# Side chains at the interface of a minibinder and a PIN domain

Our target is a PIN domain-containing protein from Candidatus Gottesmanbacteria: MSAPKRAAYVLVDANVFLRIFVRENETMFADCHSFFQAIKSGSIDAYIPTVIAAEVSFVLSSHYKLSKPAILQALESMGASSGLKILDDLQMSLGIALYKSHTVKLIDCLLASSKRIQEGNAVILSYDRDFDKLGIRRLEPRDILKRSPFH

We start from this 63-residue minibinder: NREEAILEFLEEMLDSFQEALEEFREEGGDSEEAIEAFEESYMRVFEGRFFELMDELEAEEEQ

Structure prediction before any mutation:
């Protein structure tokens, strides 16, 4: 079996951010914190679609009852100061087609539809194993930290 | 510009989300399961509005 292709980018799912902002699991917090330090140092090129920023914001509001200013501050810390980019490359038609043919949430199907993901140029970073059902490559923060970064 | 439009949209949708959530809670929607269902429904609304916004911005950039 040939060596797997190395993706240039990492698409970060909402559950990774929530482990930082909420800190309910110390091991996951530490892994996610180290991942974000790698973004900040330039070792990893990472991005999120706008729908993920929204999902994080809504969960922080409804489950964790953060105020709007606190949520906006969290989003700003995710943005340019951390080196994380907001890039919107989701393909709605493909996302809906995936949703029709799999038993996976619509948002996960939309993320899988990312052009960079579909072209093999990105992997998804997520604790959600449902992405494995969609035929895309998924890593967890601990796994990605064990790899040599691409330049 | 594009980034400003997206940020403004996010802020407006967060305001709208919080107002809708407050109304939902006042009507008795306060269990964890009810809040999760509310979030999922609102995310579907957000997704639809966001793709419409992206189409509009794309059309304006072609003028």
């Amino acid at each position: 079996m040939s060596a797997p292709k190395r993706a240039a980018y990492v698409l970060v799912d909402a559950n990774v951010f929530l482990r930082i902002f909420v800190r309910e699991n110390e091991t996951m917090f530490a892994d996610c914190h180290s991942f974000f330090q790698a973004i900040k140092s330039g070792s990893i090129d990472a991005y999120i679609p706008t729908v993920i920023a929204a999902e994080v914001s809504f969960v922080l509001s409804s489950h964790y009852k953060l105020s709007k200013p606190a949520i906006l501050q969290a989003l700003e810390s995710m943005g340019a100061s951390s080196g994380l980019k907001i890039l919107d490359d989701l393909q709605m038609s493909l996302g809906i087609a995936l949703y029709k043919s799999h038993t996976v949430k619509l948002i996960d199907c939309l993320l899988a539809s990312s052009k960079r993901i579909q072209e093999g140029n990105a992997v998804i970073l997520s604790y959600d194993r449902d992405f494995d059902k969609l035929g895309i490559r998924r890593l967890e923060p601990r796994d990605i930290l064990k790899r040599s970064p691409f330049h | 510009n594009r980034e400003e439009a997206i940020l403004e949209f996010l802020e407006e949708m967060l305001d709208s989300f919080q107002e809708a959530l407050e109304e939902f809670r006042e009507e008795g929607g306060d269990s964890e399961e009810a809040i999760e269902a509310f979030e999922e429904s609102y995310m579907r609304v957000f997704e639809g509005r966001f793709f419409e916004l992206m189409d509009e911005l794309e059309a304006e950039e072609e003028q």

The binder lays two helices across a mostly helical site. In the middle is the target helix that carries Thr50, Ala54, Phe58 and Ser62. Binder helix 1 also reaches the target's Lys68 and Leu72, while helix 2 extends toward its Asp88, Met92 and Leu110.

Every structure and outcome you will meet here is computed, and none has been checked by experiment. A script picks the swaps, and we compare each mutant with the best design so far, which I'll call the template.

## Around the target's Phe58 and Ser62

We begin with Glu39 to Gln and Phe51 to His, both on binder helix 2: a probable impairment. Gln39 keeps the hydrogen bond to the target's Ser62 and picks up Phe58, but gives up the bond to His63. Phe51 lies against the target's Leu90, Met92 and Leu110, whereas the smaller, more polar histidine reaches only Met92. Poorer cover of that greasy patch is a plausible cost, though we cannot separate the two swaps.

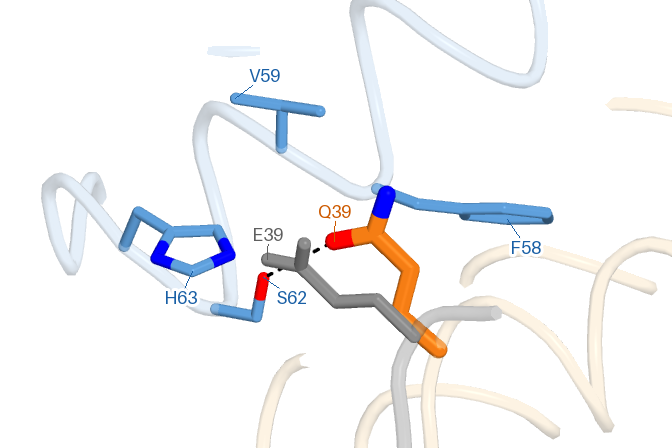
Binder Glu39 to Gln beside the target's Phe58, Val59, Ser62 and His63, with the old side chain gray, the new one orange and target residues blue. Dashes in these pictures mark polar contacts in a single prediction; the text follows the consensus of the predictions, so the two can differ.

Should the binder carry Glu39 to Arg and Met54 to Gln, its predicted affinity rises. Arg39 lays its long stem against the target's Phe58 and Val59 and hydrogen-bonds to Ser62. Gln54 grazes the target's Asp88, where methionine had no lasting partner, and binder Leu10 gains Ala53. Notice that Arg39 has the same partners as Gln39 did, so those contacts alone cannot explain the gain. This mutant becomes the template.

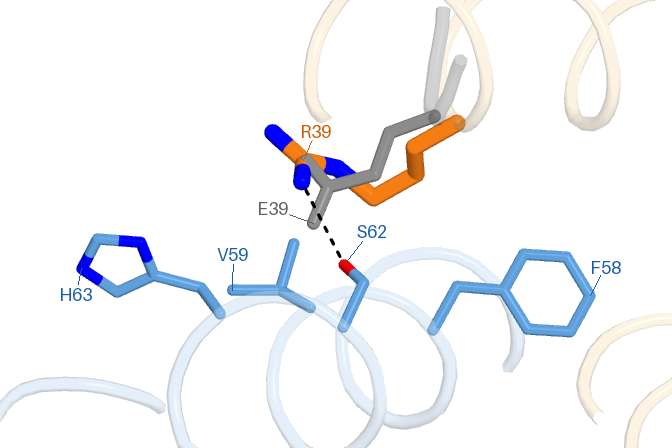
Binder Glu39 to Arg, with the target's Phe58, Val59, Ser62 and His63.

Now compare Asp15 to Met plus Tyr42 to Trp with the template: the computed outcome is negative for binding. On helix 1, Asp15 forms a salt bridge with the target's Lys68, which uncharged methionine can only lean against. On helix 2, Tyr42 rests on the target's Phe58, and the bulkier tryptophan fails to hold that contact. Either loss could be responsible, and we keep neither swap.

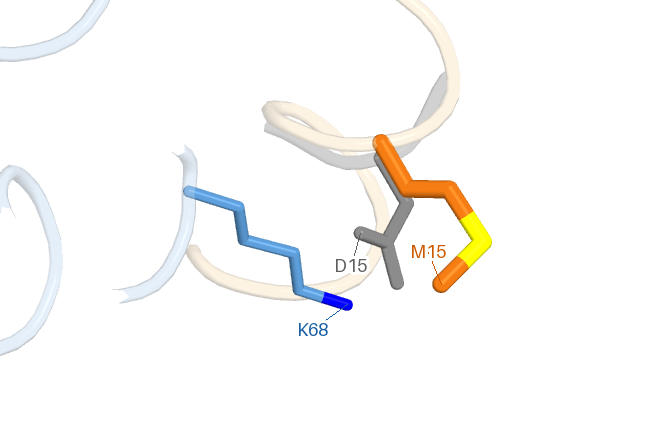
Binder Asp15 to Met, next to the target's Lys68.

When Ala20 to Leu is introduced into helix 1, predicted binding improves. The contacts don't tell us why: neither residue steadily touches the target, and binder Leu10 even loses Ala53. Perhaps the larger side chain helps the binder's own helices fit together. We carry Leu20 forward.

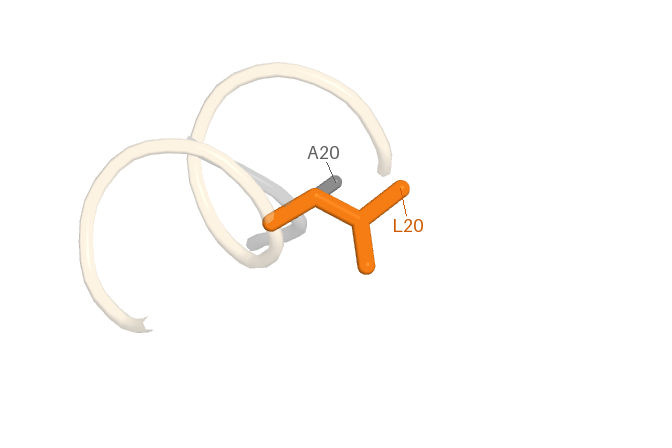
Binder Ala20 to Leu, with no target residue near enough to draw.

Glu4 to Asp with Tyr42 to Phe is predicted to weaken binding sharply. The mutant cannot be placed reliably on the target, so we have only the old contacts to reason from. Glu4, near the start of helix 1, has no regular partner, and Tyr42 meets the target's Phe58. Phenylalanine keeps the ring but drops the hydroxyl, while aspartate is a poorer helix former than glutamate. Either might matter, and the template stays.

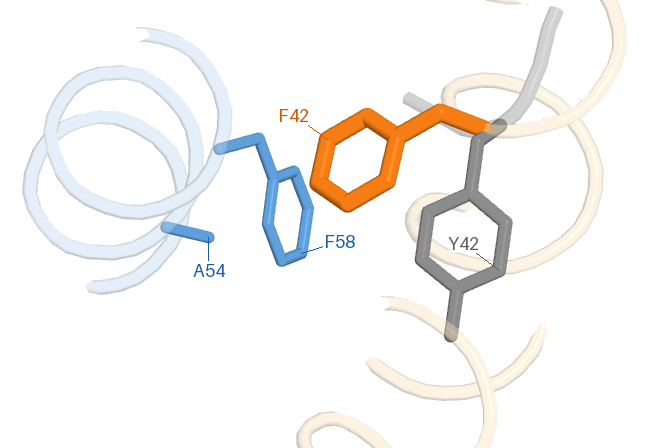
Binder Tyr42 to Phe, overlaid on the template's pose, with the target's Ala54 and Phe58.

## The binder's aromatic positions

Next come Phe17 to Tyr, Phe51 to Tyr and Gln54 to Met: a probable impairment, and a large one. No dependable bound arrangement emerges. In the template, Phe17 on helix 1 sits against the target's Phe58, Ser61 and Ser62, and Phe51 covers the Met92 patch. Each gains a hydroxyl that may be awkward to bury, while position 54 loses its polar tip near the target's Asp88. We cannot single out one cause.

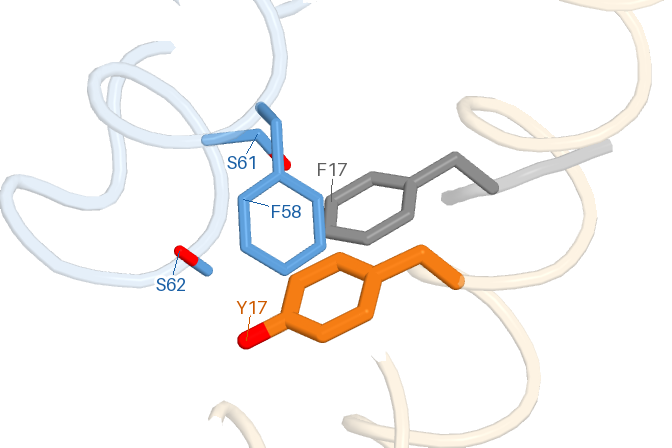
Binder Phe17 to Tyr, with the target's Phe58, Ser61 and Ser62.

If the binder carries Leu10 to Phe along with Phe17 to Tyr, its affinity is expected to fall steeply. Tyr17 keeps the old ring's neighbours and adds hydrogen bonds to the target's Ser62 and the backbone of Phe58. Phe10 trades the target's Thr50 for Ala53, and binder Glu32 loses its bond to His63. Extra bulk at either position may be nudging the binder aside. New hydrogen bonds, you see, do not guarantee a better design.

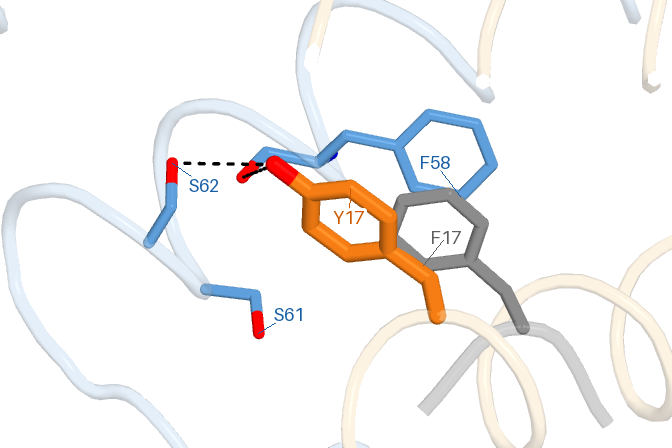
Binder Phe17 to Tyr among the target's Phe58, Ser61 and Ser62.

For Phe50 to Asn, on helix 2, the computed outcome is positive for binding. Phenylalanine presses against the target's Thr50 and Asp88. Asparagine still meets Thr50 and now hydrogen-bonds to Asp88, and a carboxylate plausibly prefers an amide to a greasy ring. The effect spreads: binder Gln54 also bonds to Asp88, Arg44 bonds to the target's Tyr99, and Leu10 regains Ala53. Asn50 joins the template.

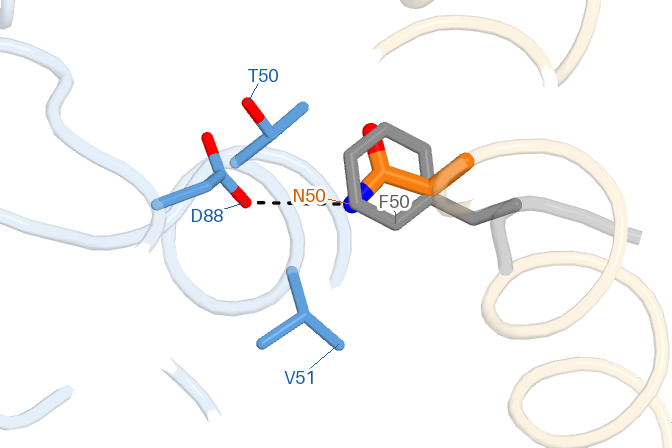
Binder Phe50 to Asn, with the target's Thr50, Val51 and Asp88.

## Helix 1 and the patch around the target's Leu110

When Phe17 to Leu, Gln18 to His and Arg25 to Ser go in together, predicted binding is greatly weakened. The model no longer settles on a placement. These swaps remove the ring beside the target's Phe58, replace the amide that bonds to Ser61, and shorten the side chain that reaches the backbone of Ser62. Serine would relieve the like-charge encounter between Arg25 and the target's Lys65, but any such benefit fails to rescue the mutant.

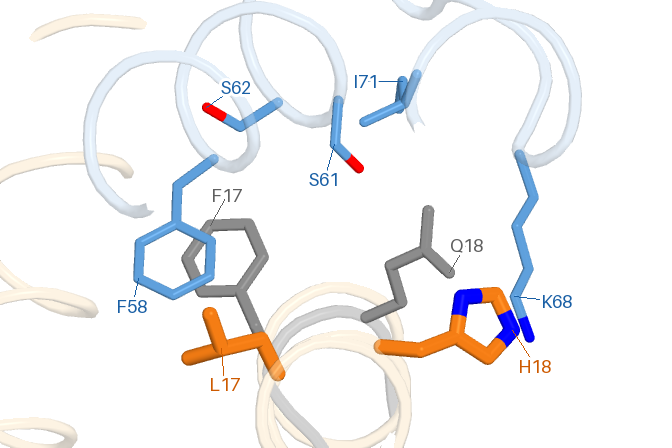
Binder Phe17 to Leu and Gln18 to His, overlaid on the template's pose, with the target's Phe58, Ser61, Ser62, Lys68 and Ile71.

Leu7 to Phe, by itself, weakens modelled binding severely. Leu7 only brushes the target's Leu75 and Glu76, yet with phenylalanine there the complex becomes uncertain. A rigid ring may not fit at this edge, although such light contacts explain little. Leucine stays.

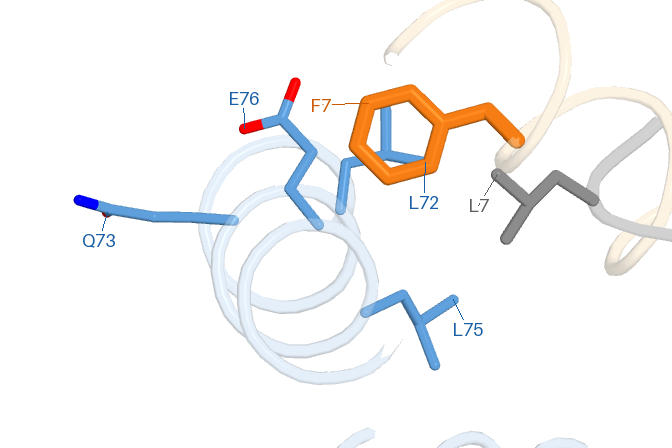
Binder Leu7 to Phe, near the target's Leu72, Gln73, Leu75 and Glu76.

Now take Met13 to Glu, Glu47 to His and Asp55 to Glu in the binder: a probable improvement. Glu13 settles against the target's Phe58, which methionine only skimmed. On helix 2, His47 extends glutamate's contact with the target's Leu110 to Leu106 and Ile107, and a largely neutral ring should suit that hydrophobic patch better than an acid. Binder position 55 remains out of contact.

Elsewhere, binder Phe9 gains the target's Thr50 as Phe46 leaves it, Arg44 slips off Leu106, and Asn50 loses its bond to Asp88. His47 is a tempting explanation, but nothing isolates it, and all three swaps enter the template.

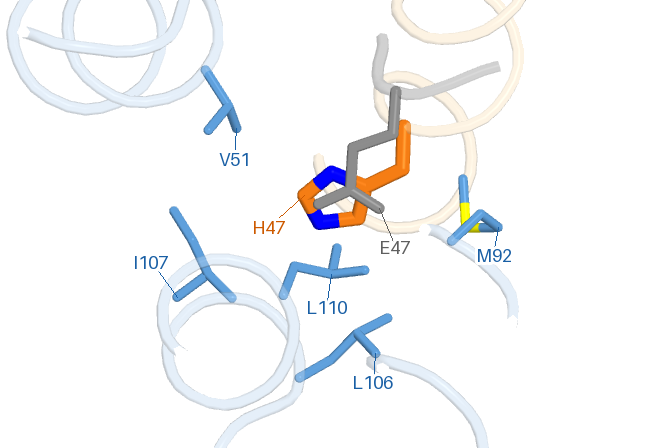
Binder Glu47 to His, with the target's Val51, Met92, Leu106, Ile107 and Leu110.

Should the binder carry Leu10 to Tyr, its predicted affinity drops a long way. Leucine nestles against the target's Thr50, Ala53 and Ala54. Tyrosine hydrogen-bonds to Thr50, including its backbone, but abandons both alanines. Helix 2 finds new contacts with the target's Glu55, Lys105 and Leu106, while binder Phe9, Glu32 and Arg44 come away from Thr50, His63 and Tyr99, respectively. As with the Phe10 mutant, I infer that a ring is too large for this spot and shifts the binder. We keep leucine.

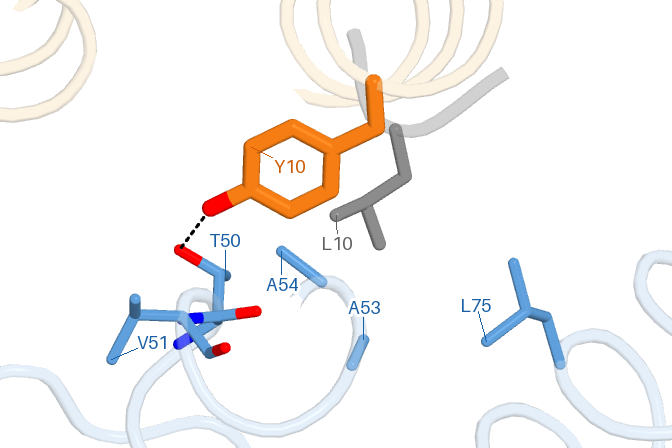
Binder Leu10 to Tyr, with the target's Thr50, Val51, Ala53, Ala54 and Leu75.

Set Glu13 to Asp against the template, and the computed outcome is strongly negative. We lose any trustworthy picture of the complex. The charge is unchanged, so length or helix stability is the likelier issue. Glutamate and the original methionine both reach the target's Phe58 and both favor a helix, whereas aspartate is shorter and less comfortable in one.

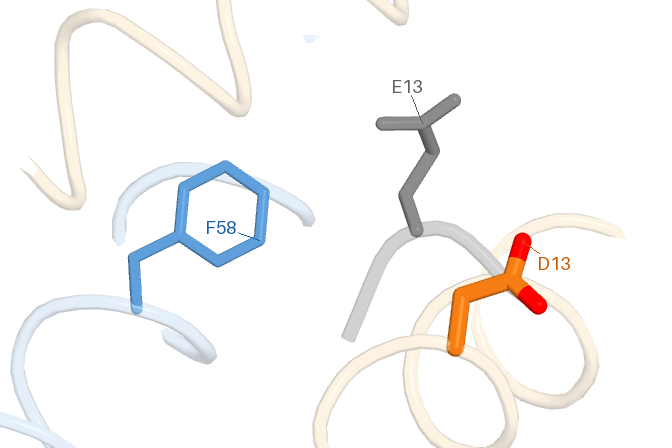
Binder Glu13 to Asp, overlaid on the template's pose, beside the target's Phe58.

When we introduce Leu7 to Asn, Leu10 to Met and Arg25 to Phe, predicted binding is much weakened. The binder's position is again unresolved. Leu7 has no lasting target contact in this template, but asparagine could loosen its helix. Methionine may fit the target's Ala53 and Ala54 less snugly than leucine, and phenylalanine cannot make arginine's bond to the Ser62 backbone. The blame could lie with any of them.

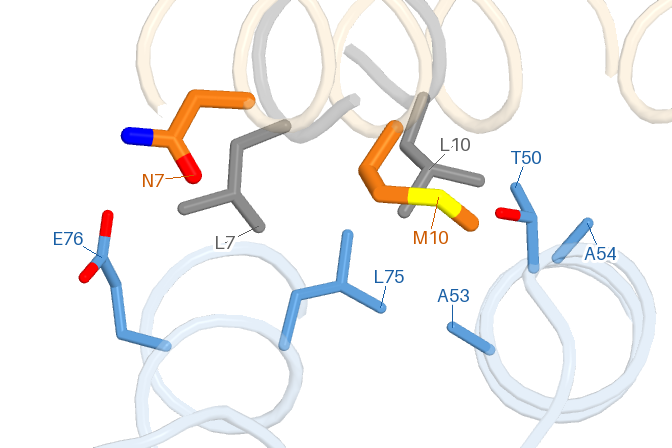
Binder Leu10 to Met and Leu7 to Asn, overlaid on the template's pose, with the target's Thr50, Ala53, Ala54, Leu75 and Glu76.

## The central helix and the target's Asp88

Leu14 to Asn, Gln18 to Ser and Met43 to Phe together weaken computed binding drastically. No convincing complex forms in the model. Leu14 lies against the target's Ser57 and Ile71, where a polar amide would probably be costly to bury. Serine may be too short to inherit Gln18's bond to Ser61, and a ring replacing flexible Met43 on helix 2 could crowd the target's Phe58. We discard all three.

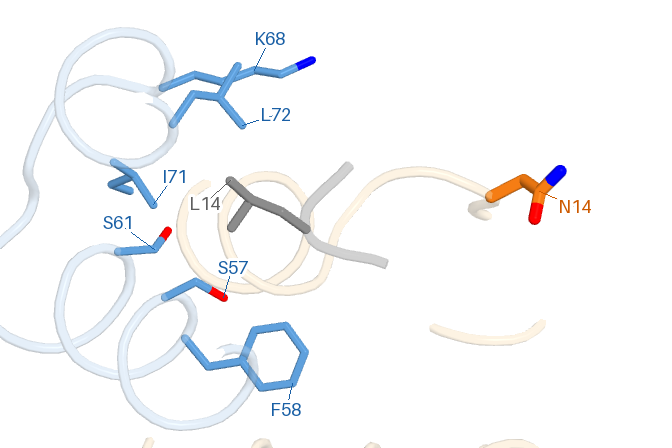
Binder Leu14 to Asn, overlaid on the template's pose, with the target's Ser57, Phe58, Ser61, Lys68, Ile71 and Leu72.

Here is Gln54 to Met alone: a probable impairment, and a severe one. The mutant has no well-defined place on the target. In the template, Gln54 hydrogen-bonds to the target's Thr50 and rests against Asp88, and methionine has no amide to offer that polar pair. The starting design did tolerate methionine, so the need for glutamine may depend on later changes, such as Asn50 one turn away.

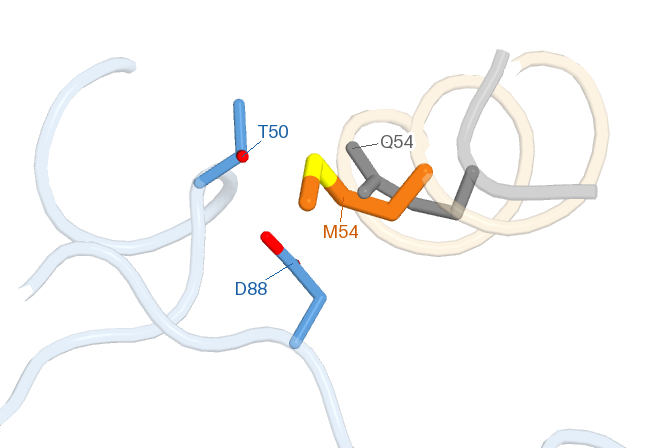
Binder Gln54 to Met, overlaid on the template's pose, with the target's Thr50 and Asp88.

Give the binder Arg25 to Ser and Phe46 to His, and its affinity is expected to fall sharply. The prediction offers no firm placement. Phe46, on helix 2, covers the target's Val51, Ala54 and Phe58, a nonpolar surface that histidine probably suits less well. Serine is also unlikely to reach the Ser62 backbone as arginine does. Each mutant lacking Arg25 has fared badly, but always in company with other swaps.

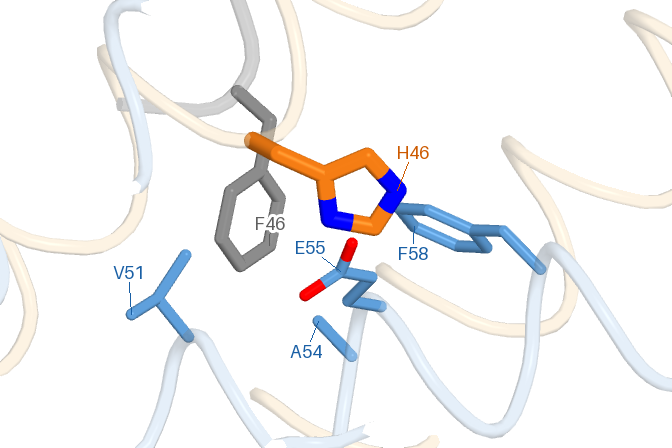
Binder Phe46 to His, overlaid on the template's pose, with the target's Val51, Ala54, Glu55 and Phe58.

For Phe17 to His with Arg39 to Lys, the computed outcome is heavily negative. This complex, too, is left in doubt. Both original residues touch the target's Phe58 and Ser62, one from each binder helix. Histidine offers a smaller, more polar ring, and lysine keeps the charge but lacks arginine's broad, flat hydrogen-bonding tip. Either could disturb that shared patch, so the template stands.

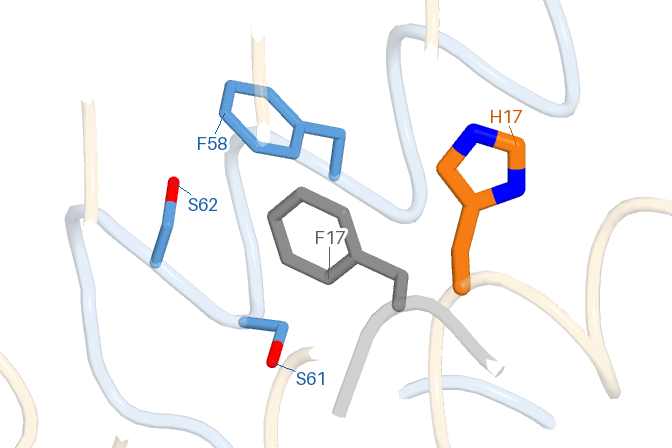
Binder Phe17 to His, with the target's Phe58, Ser61 and Ser62.

## What the target asks of a binder

Our best design carries Met13 to Glu, Ala20 to Leu, Glu39 to Arg, Glu47 to His, Phe50 to Asn, Met54 to Gln and Asp55 to Glu. Its interface is modelled with confidence, and it is predicted to bind far better than the starting design.

Here is its sequence: NREEAILEFLEEELDSFQELLEEFREEGGDSEEAIEAFRESYMRVFHGRNFELQEELEAEEEQ

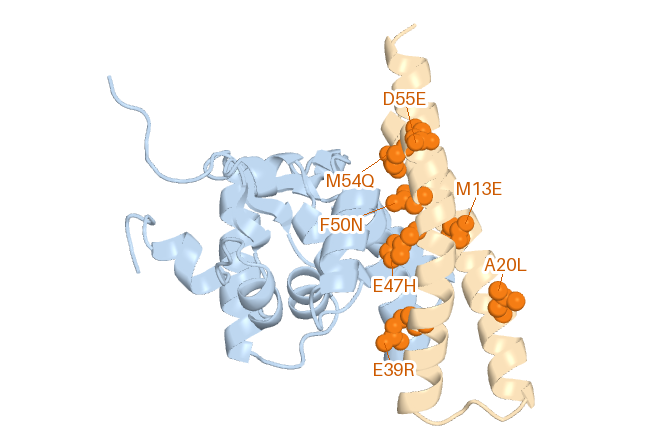
The whole final complex, with the target pale blue, the binder pale orange and the side chains that differ from the start as orange spheres.

The predictions favor a binder that surrounds the target's Phe58 with rings and long side chains: Phe17, Tyr42 and Phe46, along with Glu13, Arg39 and Met43. They favor leucine at position 10, against the target's Ala53 and Ala54, and at 14, against Ile71. His47 and Phe51 cover the hydrophobic stretch around the target's Leu110 and Met92.

At the margins they favor polar partners: amides at binder positions 50 and 54 for the target's Thr50 and Asp88, Asp15 for Lys68, and Gln18 and Arg25 for Ser61 and Ser62. Leu20 helps without touching the target.

The clearest lessons come from single swaps. In these models, prefer Asn50 to a ring, and avoid aromatic bulk at 7 and 10, aspartate at 13, and methionine at 54 once the surrounding polar contacts are in place. Most other preferences rest on combined swaps and are less certain. Above all, the predictions advise against giving up a snug hydrophobic fit just to add a hydrogen bond.